User: What surface does this nanobody cover on its target, the alpha-L-arabinofuranosidase C-terminal domain-containing protein from Alteriqipengyuania lutimaris?

Target: MPLVDVSVARGEDGKLIVSLINLSPDTSARVTTNLEGTASGRIITGPELDTHNTFDNPERITPAPYTARSRGGELVFDLPAKSLVVVTID

Starting nanobody: QVQLVESGGGLVQPGGSLRLSCVASGFTSNDDTVNWFRQAPGKEREFVAGVDLRFNFFYYADSVKGRFTVSRDDAKNTVYLQMNSLKPEDTGVYYCKRDLRRTGEVLWGQGTQVTVSS

The two are predicted to dock like this:
């Protein structure tokens, strides 16, 4: 199974939704796109899926805010190890 | 039934170029996602680059940005990976994966070998 993958869909408002997954246990990944603008949405990381959220925090899975910015006219996504990013492009 | 076939691999010197093709046979639509992956011996399959055909949206792993370019020819049902400034680290079997939007089906090609030797 690939460690990093990318998929794209269209939301109900017609905006692009980009999903990026990094299954690497210890290595971050960077994905550069041909898109401009602002990406905003949610990130789920491996630590939030693991035991420390199970016992100390009753919310077992808590997505966090995620944004990405253009660099040189291209949107760039930094994906921590064991993460799923889902963003909408404005 | 849709099948994917990669071609264009080979042996090149560092700094050389290759153009890979991912040809779909059978019915496809121009709203699929097509991603390229590579696998070096003893390593996990690594994402390289891809395209969402519906929105003409291209994306690249940082390790290949500026050296590799994805393009498409819809009349031939083909997605290309142009690989320039090749390095020994680019050696591996290159696979294309196509996510069929109409059916949700995921297809893999059999792969094409790229060898960059000093």
């Amino acid at each position: 199974m690939p460690l990093v993958d990318v998929s794209v869909a269209r939301g109900e408002d017609g905006k692009l939704i980009v999903s990026l997954i990094n299954l690497s246990p210890d290595t971050s990944a960077r994905v550069t796109t041909n898109l401009e603008g602002t990406a905003s949405g949610r990130i789920i990381t491996g630590p939030e899926l693991d035991t420390h959220n199970t016992f100390d925090n009753p919310e077992r899975i808590t997505p966090a805010p995620y944004t990405a910015r253009s660099r040189g006219g291209e949107l760039v996504f930094d994906l921590p190890a064991k993460s799923l990013v889902v963003v909408t492009i404005d | 039934q849709v099948q994917l076939v990669e071609s264009g691999g080979g042996l090149v010197q560092p700094g050389g170029s290759l153009r890979l093709s991912c040809v779909a046979s059978g019915f496809t639509s121009n709203d699929d996602t097509v991603n390229w992956f590579r696998q070096a011996p003893g390593k996990e399959r690594e994402f390289v680059a891809g395209v969402d055909l519906r929105f003409n949206f291209f994306y690249y792993a940082d390790s290949v940005k500026g050296r590799f370019t994805v393009s498409r020819d819809d009349a031939k049902n083909t997605v290309y990976l142009q690989m320039n400034s090749l390095k020994p680290e680019d050696t591996g079997v290159y696979y294309c994966k196509r996510d069929l939007r109409r059916t949700g089906e995921v297809l893999w090609g059999q792969g094409t070998q790229v060898t960059v030797s000093s």

Reply: It covers a largely hydrophobic patch of strands and loops, including target Val6, Val8, Leu16, Val18, Val31 and Leu35, with charged Asp5 and Arg10 nearby. The binder's CDR2 and adjoining framework pair backbone to backbone with target Arg30, Thr32 and Asn34. Numbering is sequential along each chain, not by an antibody scheme. All structures and outcomes here are computed predictions, untested by experiment.

User: What does D52R do in the first round?

Reply: Predicted affinity is about the same, so the starting design remains the template, the best so far. Binder residue 52 trades packing against target Val8 for a hydrogen bond to its backbone, while binder Arg101 loses such a bond. The changes may cancel.

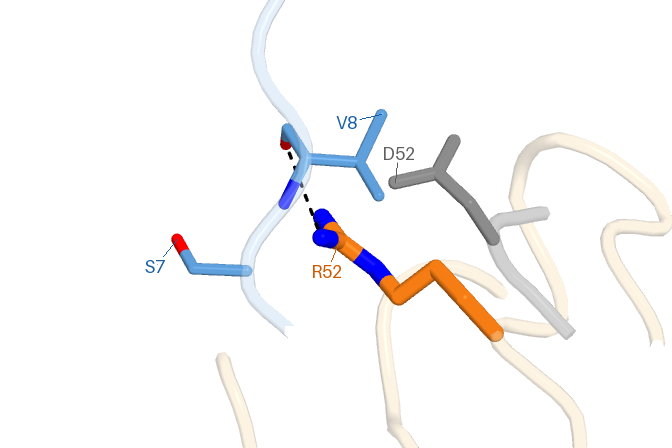
D52R near target Ser7 and Val8, with the old side chain gray, the new one orange and target residues blue. In every panel, a dashed line is a polar contact in that particular model; the text counts only contacts that most of the models share.

User: And F58V?

Reply: Predicted affinity is higher, and Val58 enters the template. It keeps the same hydrogen bonds and packing with target Asn34. The backbone of binder Asn56 also bonds to Asn34, but that happens with D52R too, so the contacts offer only a partial explanation.

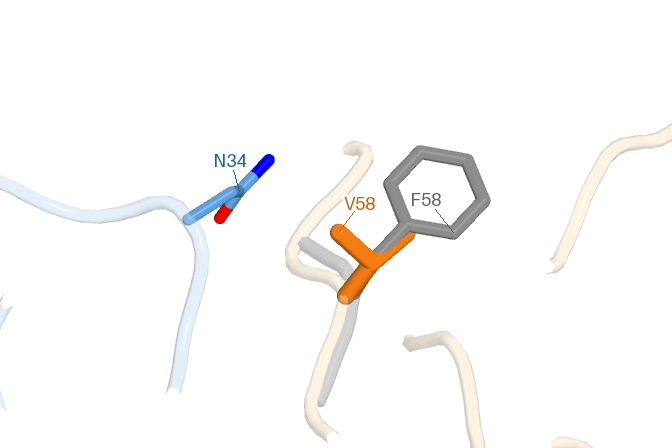
F58V beside target Asn34.

User: What about F55I, F57K, V58P and R101K together?

Reply: The variant is far inferior by the score, with no reliable pose. Lysine puts a charge where binder Phe57 meets target Val8, Val18 and Leu35, and proline may disturb the backbone pairing, but no single cause is isolated.

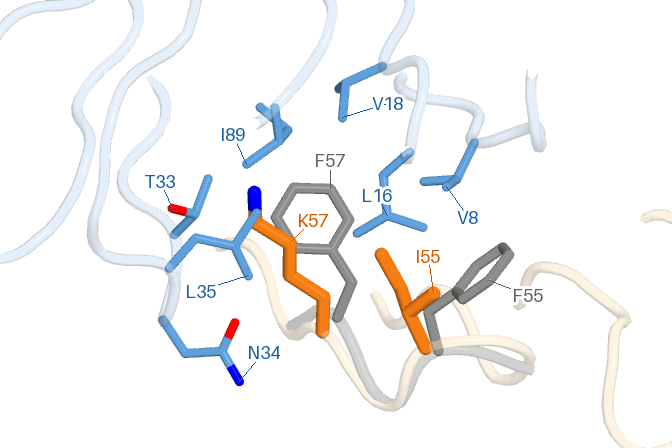
F57K and F55I laid onto the template's pose, near target Val8, Leu16 and Leu35.

User: How does R54Q fare?

Reply: It is level by the score, and the template stays. Binder Arg54 only grazes target Arg10 and glutamine makes no lasting contact, so removing this like charge seems to matter little.

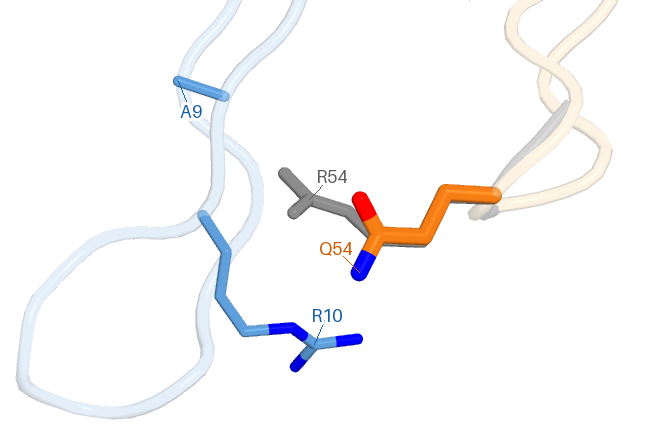
R54Q near target Ala9 and Arg10.

User: What comes of F55H, V58F and Y59S?

Reply: Predicted affinity is much lower, and the binder's placement is uncertain. Besides undoing F58V, the set puts smaller, more polar residues where binder Phe55 covers target Val8 and Leu16 and binder Tyr59 covers target Val6, probably weakening the packing.

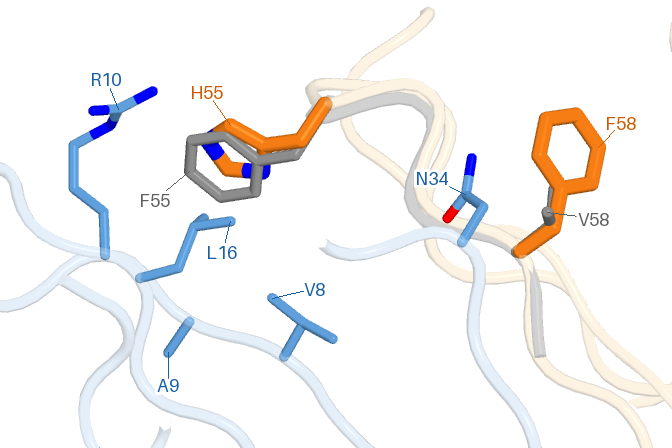
F55H and V58F with target Val8, Arg10, Leu16 and Asn34.

User: And F55R, F57P, Y59I and R101K?

Reply: This set is also far inferior by the score, without a dependable pose. Three binder rings leave the hydrophobic patch at once, a plausible but unproven cause.

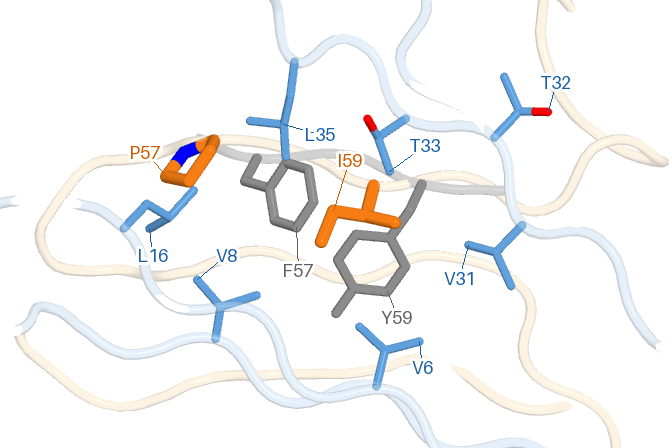
Y59I and F57P with target Val6, Val8, Val31 and Leu35.

User: What does F57S do alone?

Reply: Predicted affinity is much lower, and no convincing pose emerges. Serine is probably too small and polar to replace a ring lying against target Val8, Val18, Thr33 and Leu35.

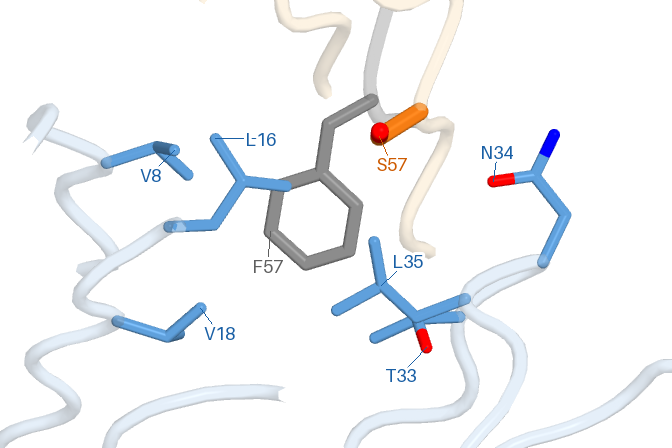
F57S among target Val8, Val18, Thr33 and Leu35.

User: How about F57I, Y59F and K97Q?

Reply: The result is far superior by the score and becomes the template. Binder Tyr59 touches target Val6 and Thr33, whereas Phe59 also reaches Val8, Val18, Leu20 and Val31. Losing the hydroxyl plausibly lets the ring settle among these nonpolar side chains, though no mutation is tested alone. Binder Ile57 retains contact with target Val8 and Leu35. The gain comes despite target Asp5 losing its salt bridge to binder Lys97 and its hydrogen bond to binder Asn35.

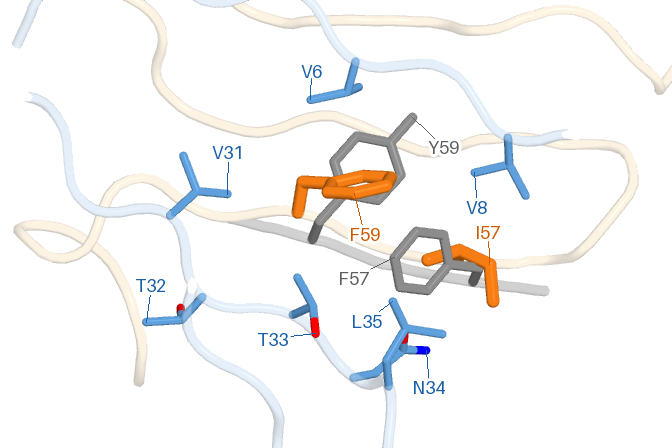
Y59F and F57I with target Val6, Val8, Val31 and Leu35.

User: What follows from I57L, V58N and F59I?

Reply: Predicted affinity is much lower. Binder Leu57 adds contact with target Thr33 and binder Asn58 preserves the backbone pairing, but Ile59 no longer reaches target Val8, Val18 or Leu20. The missing ring is the likeliest explanation.

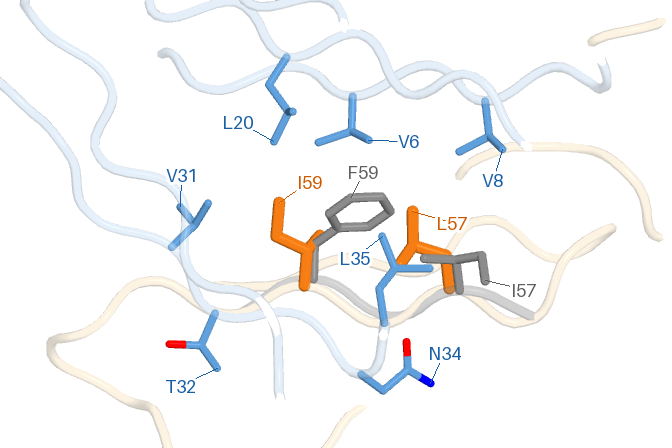
F59I and I57L with target Val6, Val8, Leu20 and Leu35.

User: And I57N by itself?

Reply: By the score it is far inferior, and the pose is unresolved. Asparagine is near isoleucine in size but polar, suggesting, as serine does, that target Val8 and Leu35 need a hydrophobic partner.

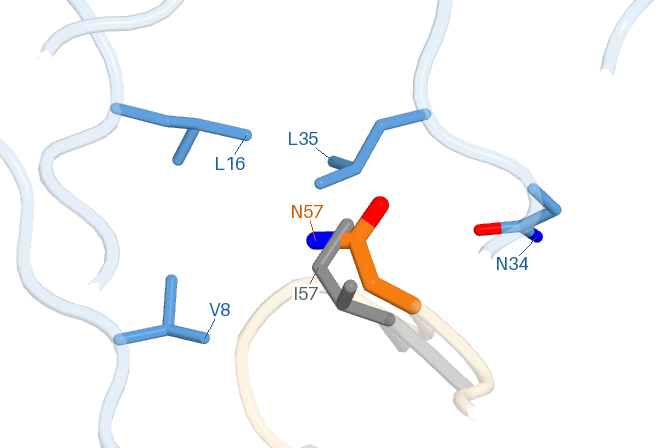
I57N near target Val8, Leu16 and Leu35.

User: What happens with V34T, F55I, V58P and T103S?

Reply: Predicted affinity is much lower, with no trustworthy pose. Binder Val34 and Thr103 make no stable target contact in the template. Suspicion therefore falls on removing the Phe55 ring from target Val8, Ala9, Arg10 and Leu16, or on proline, which lacks a backbone hydrogen to donate.

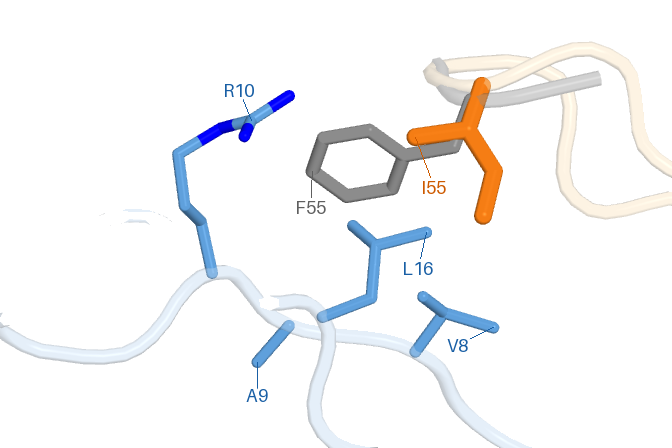
F55I laid onto the template's pose, near target Val8, Arg10 and Leu16.

User: And F55R, V58E and F59Y?

Reply: This variant is far inferior by the score and cannot be placed reliably. It returns a hydroxyl to the nonpolar site around binder residue 59 and adds two charges, any of which could contribute.

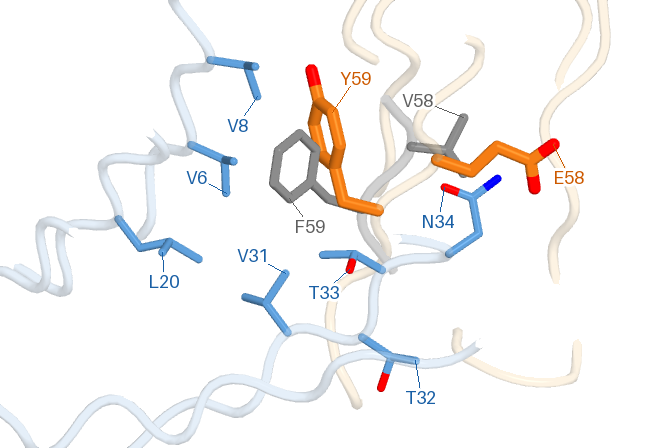
F59Y and V58E with target Val6, Leu20, Val31 and Asn34.

User: What about a round with D52F, L53G, F55R and T103S?

Reply: Predicted affinity is higher, and all four join the template. The pose shifts, and binder Phe52 covers target Val8, Arg10 and Leu16, apparently taking over from Phe55. Binder Arg55 and Ser103 make no lasting contact, and Gly53 only brushes target Arg10.

Binder Asp31 gains a salt bridge to target Arg10, binder Thr33 bonds to the backbone of target Val8, and binder Asn35 regains target Asp5, while binder Phe59 loses target Leu20. The replacement ring may explain why F55R is tolerated here.

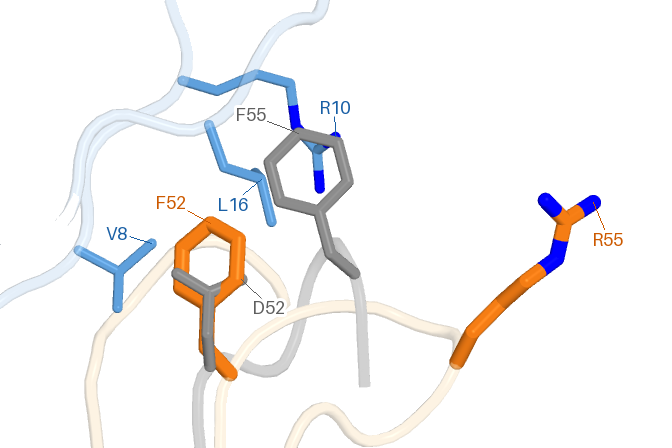
F55R and D52F near target Val8, Arg10 and Leu16, with the old binder laid onto the new pose.

User: How do D31Q, T33Y, F52D and F59N fare?

Reply: They are far inferior by the score, leaving no credible pose. The binder gives up two packing rings and the residues bonded to target Arg10 and the Val8 backbone, so several losses probably add up.

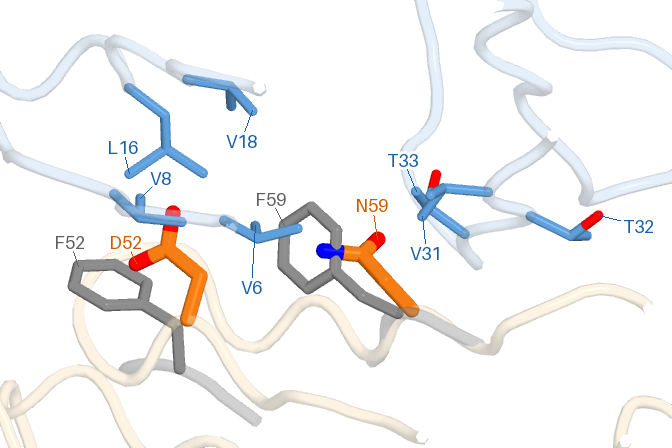
F59N and F52D laid onto the template's pose, near target Val6, Val8, Leu16 and Val18.

User: What does N35I do?

Reply: Predicted affinity is much lower. Binder Asn35 hydrogen-bonds to target Asp5 and the Val6 backbone, while isoleucine merely skims them. The binder's links to target Arg10 through Asp31 and to the Val8 backbone also vanish, suggesting that asparagine helps hold CDR1 in place.

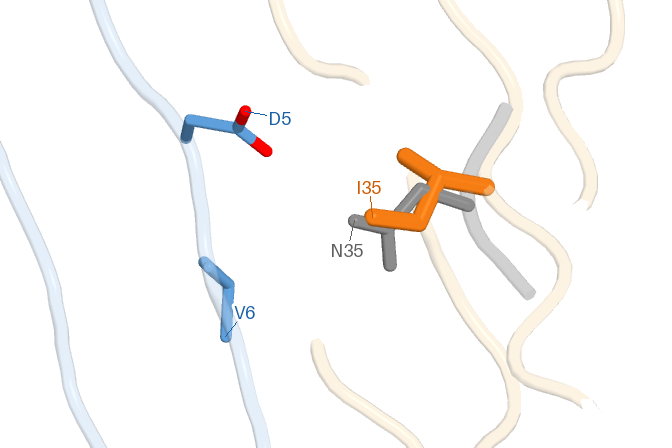
N35I beside target Asp5 and Val6.

User: And F52L?

Reply: Leucine is far inferior by the score. It still touches target Val8 and Leu16 but misses Arg10, which loses its salt bridge and now lies near binder Arg55 and Arg101. Hydrogen bonds to target Asp5 and Val8 go too. Hydrophobicity alone seems insufficient without the broad ring.

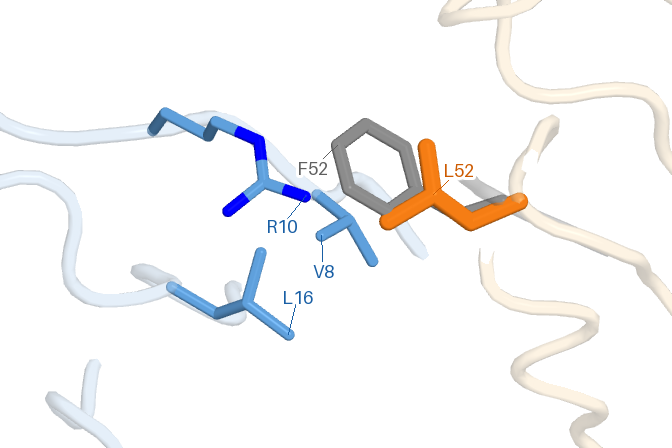
F52L with target Val8, Arg10 and Leu16.

User: What results from F52Q, N56L, V58Y and F59W?

Reply: Predicted affinity is much lower. The bonds to target Asn34 survive, as they use the binder's backbone. However, binder Gln52 keeps only target Val8, and binder Trp59, perhaps too bulky, loses target Val18 and Val31. The salt bridge to target Arg10 and binder Asp99's bond to target Ser7 also disappear.

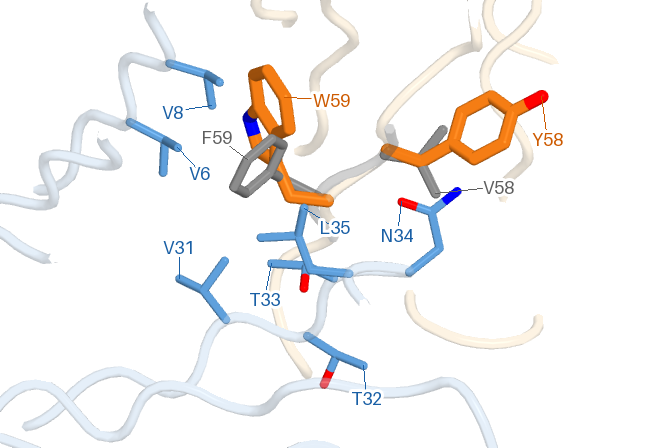
F59W and V58Y with target Val6, Val8, Val31 and Asn34.

User: What about F52D alone?

Reply: The reversion is far inferior by the score. Binder Asp52 touches target Val8 but neither Arg10 nor Leu16, and binder Arg55 sits near the like charge of target Arg10. This isolates the importance of Phe52 in this template.

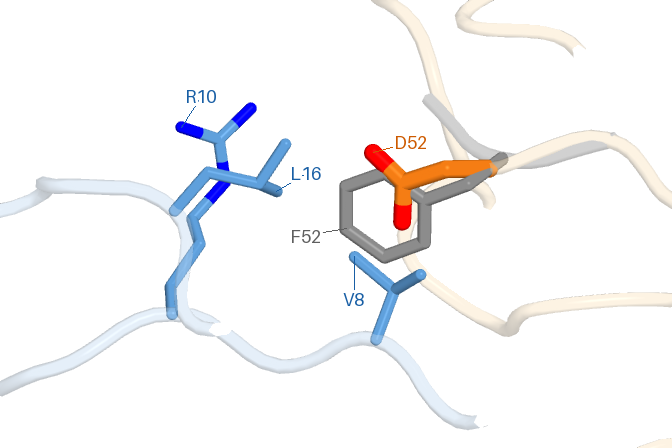
F52D with target Val8, Arg10 and Leu16.

User: And F59H?

Reply: Predicted affinity is much lower, with no settled pose. Histidine keeps a ring, but its polar nitrogens probably suit target Val6, Val8, Val18 and Val31 poorly.

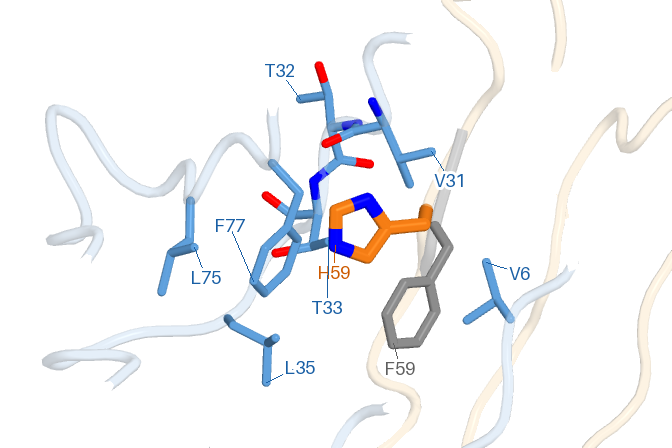
F59H laid onto the template's pose, near target Val6, Val31 and Thr33.

User: Which design comes out best?

Reply: The template formed by D52F, L53G, F55R and T103S, which also carries F57I, F58V, Y59F and K97Q. Its predicted affinity is much higher than the starting design's, and its interface is modelled with confidence.

Final nanobody: QVQLVESGGGLVQPGGSLRLSCVASGFTSNDDTVNWFRQAPGKEREFVAGVFGRRNIVFYADSVKGRFTVSRDDAKNTVYLQMNSLKPEDTGVYYCQRDLRRSGEVLWGQGTQVTVSS

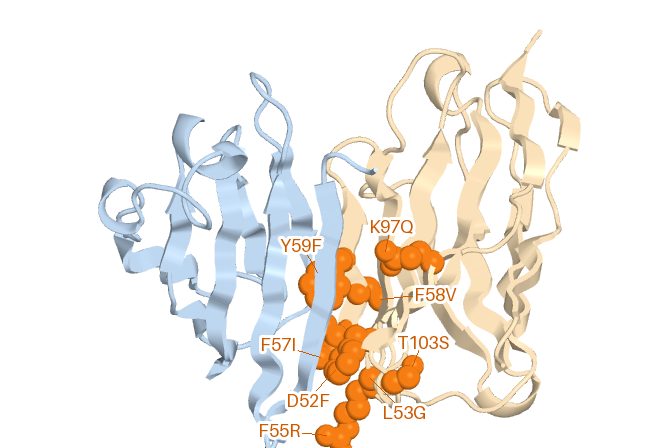
The final complex, with the target pale blue, the binder pale orange and side chains that differ from the start as orange spheres.

User: So what does this target want from a binder?

Reply: The predictions favor well-fitted hydrophobic side chains in CDR2: phenylalanine at binder position 59 among the target's valines, phenylalanine at 52 over target Val8, Arg10 and Leu16, and a nonpolar residue such as isoleucine at 57 against target Leu35. At binder position 58, whose backbone pairs with target Asn34, valine is preferred to phenylalanine.

Around that core they favor polar partners, especially binder Asn35 for target Asp5 and the Val6 backbone, and possibly binder Asp31 for target Arg10. Binder Lys97's salt bridge appears dispensable. They argue against polar residues at binder positions 57 and 59, isoleucine at 35, and removing the ring at 52 once Phe55 is gone. Proline at 57 or 58, and isoleucine or tryptophan at 59, also look unfavorable, though only combined mutations support that.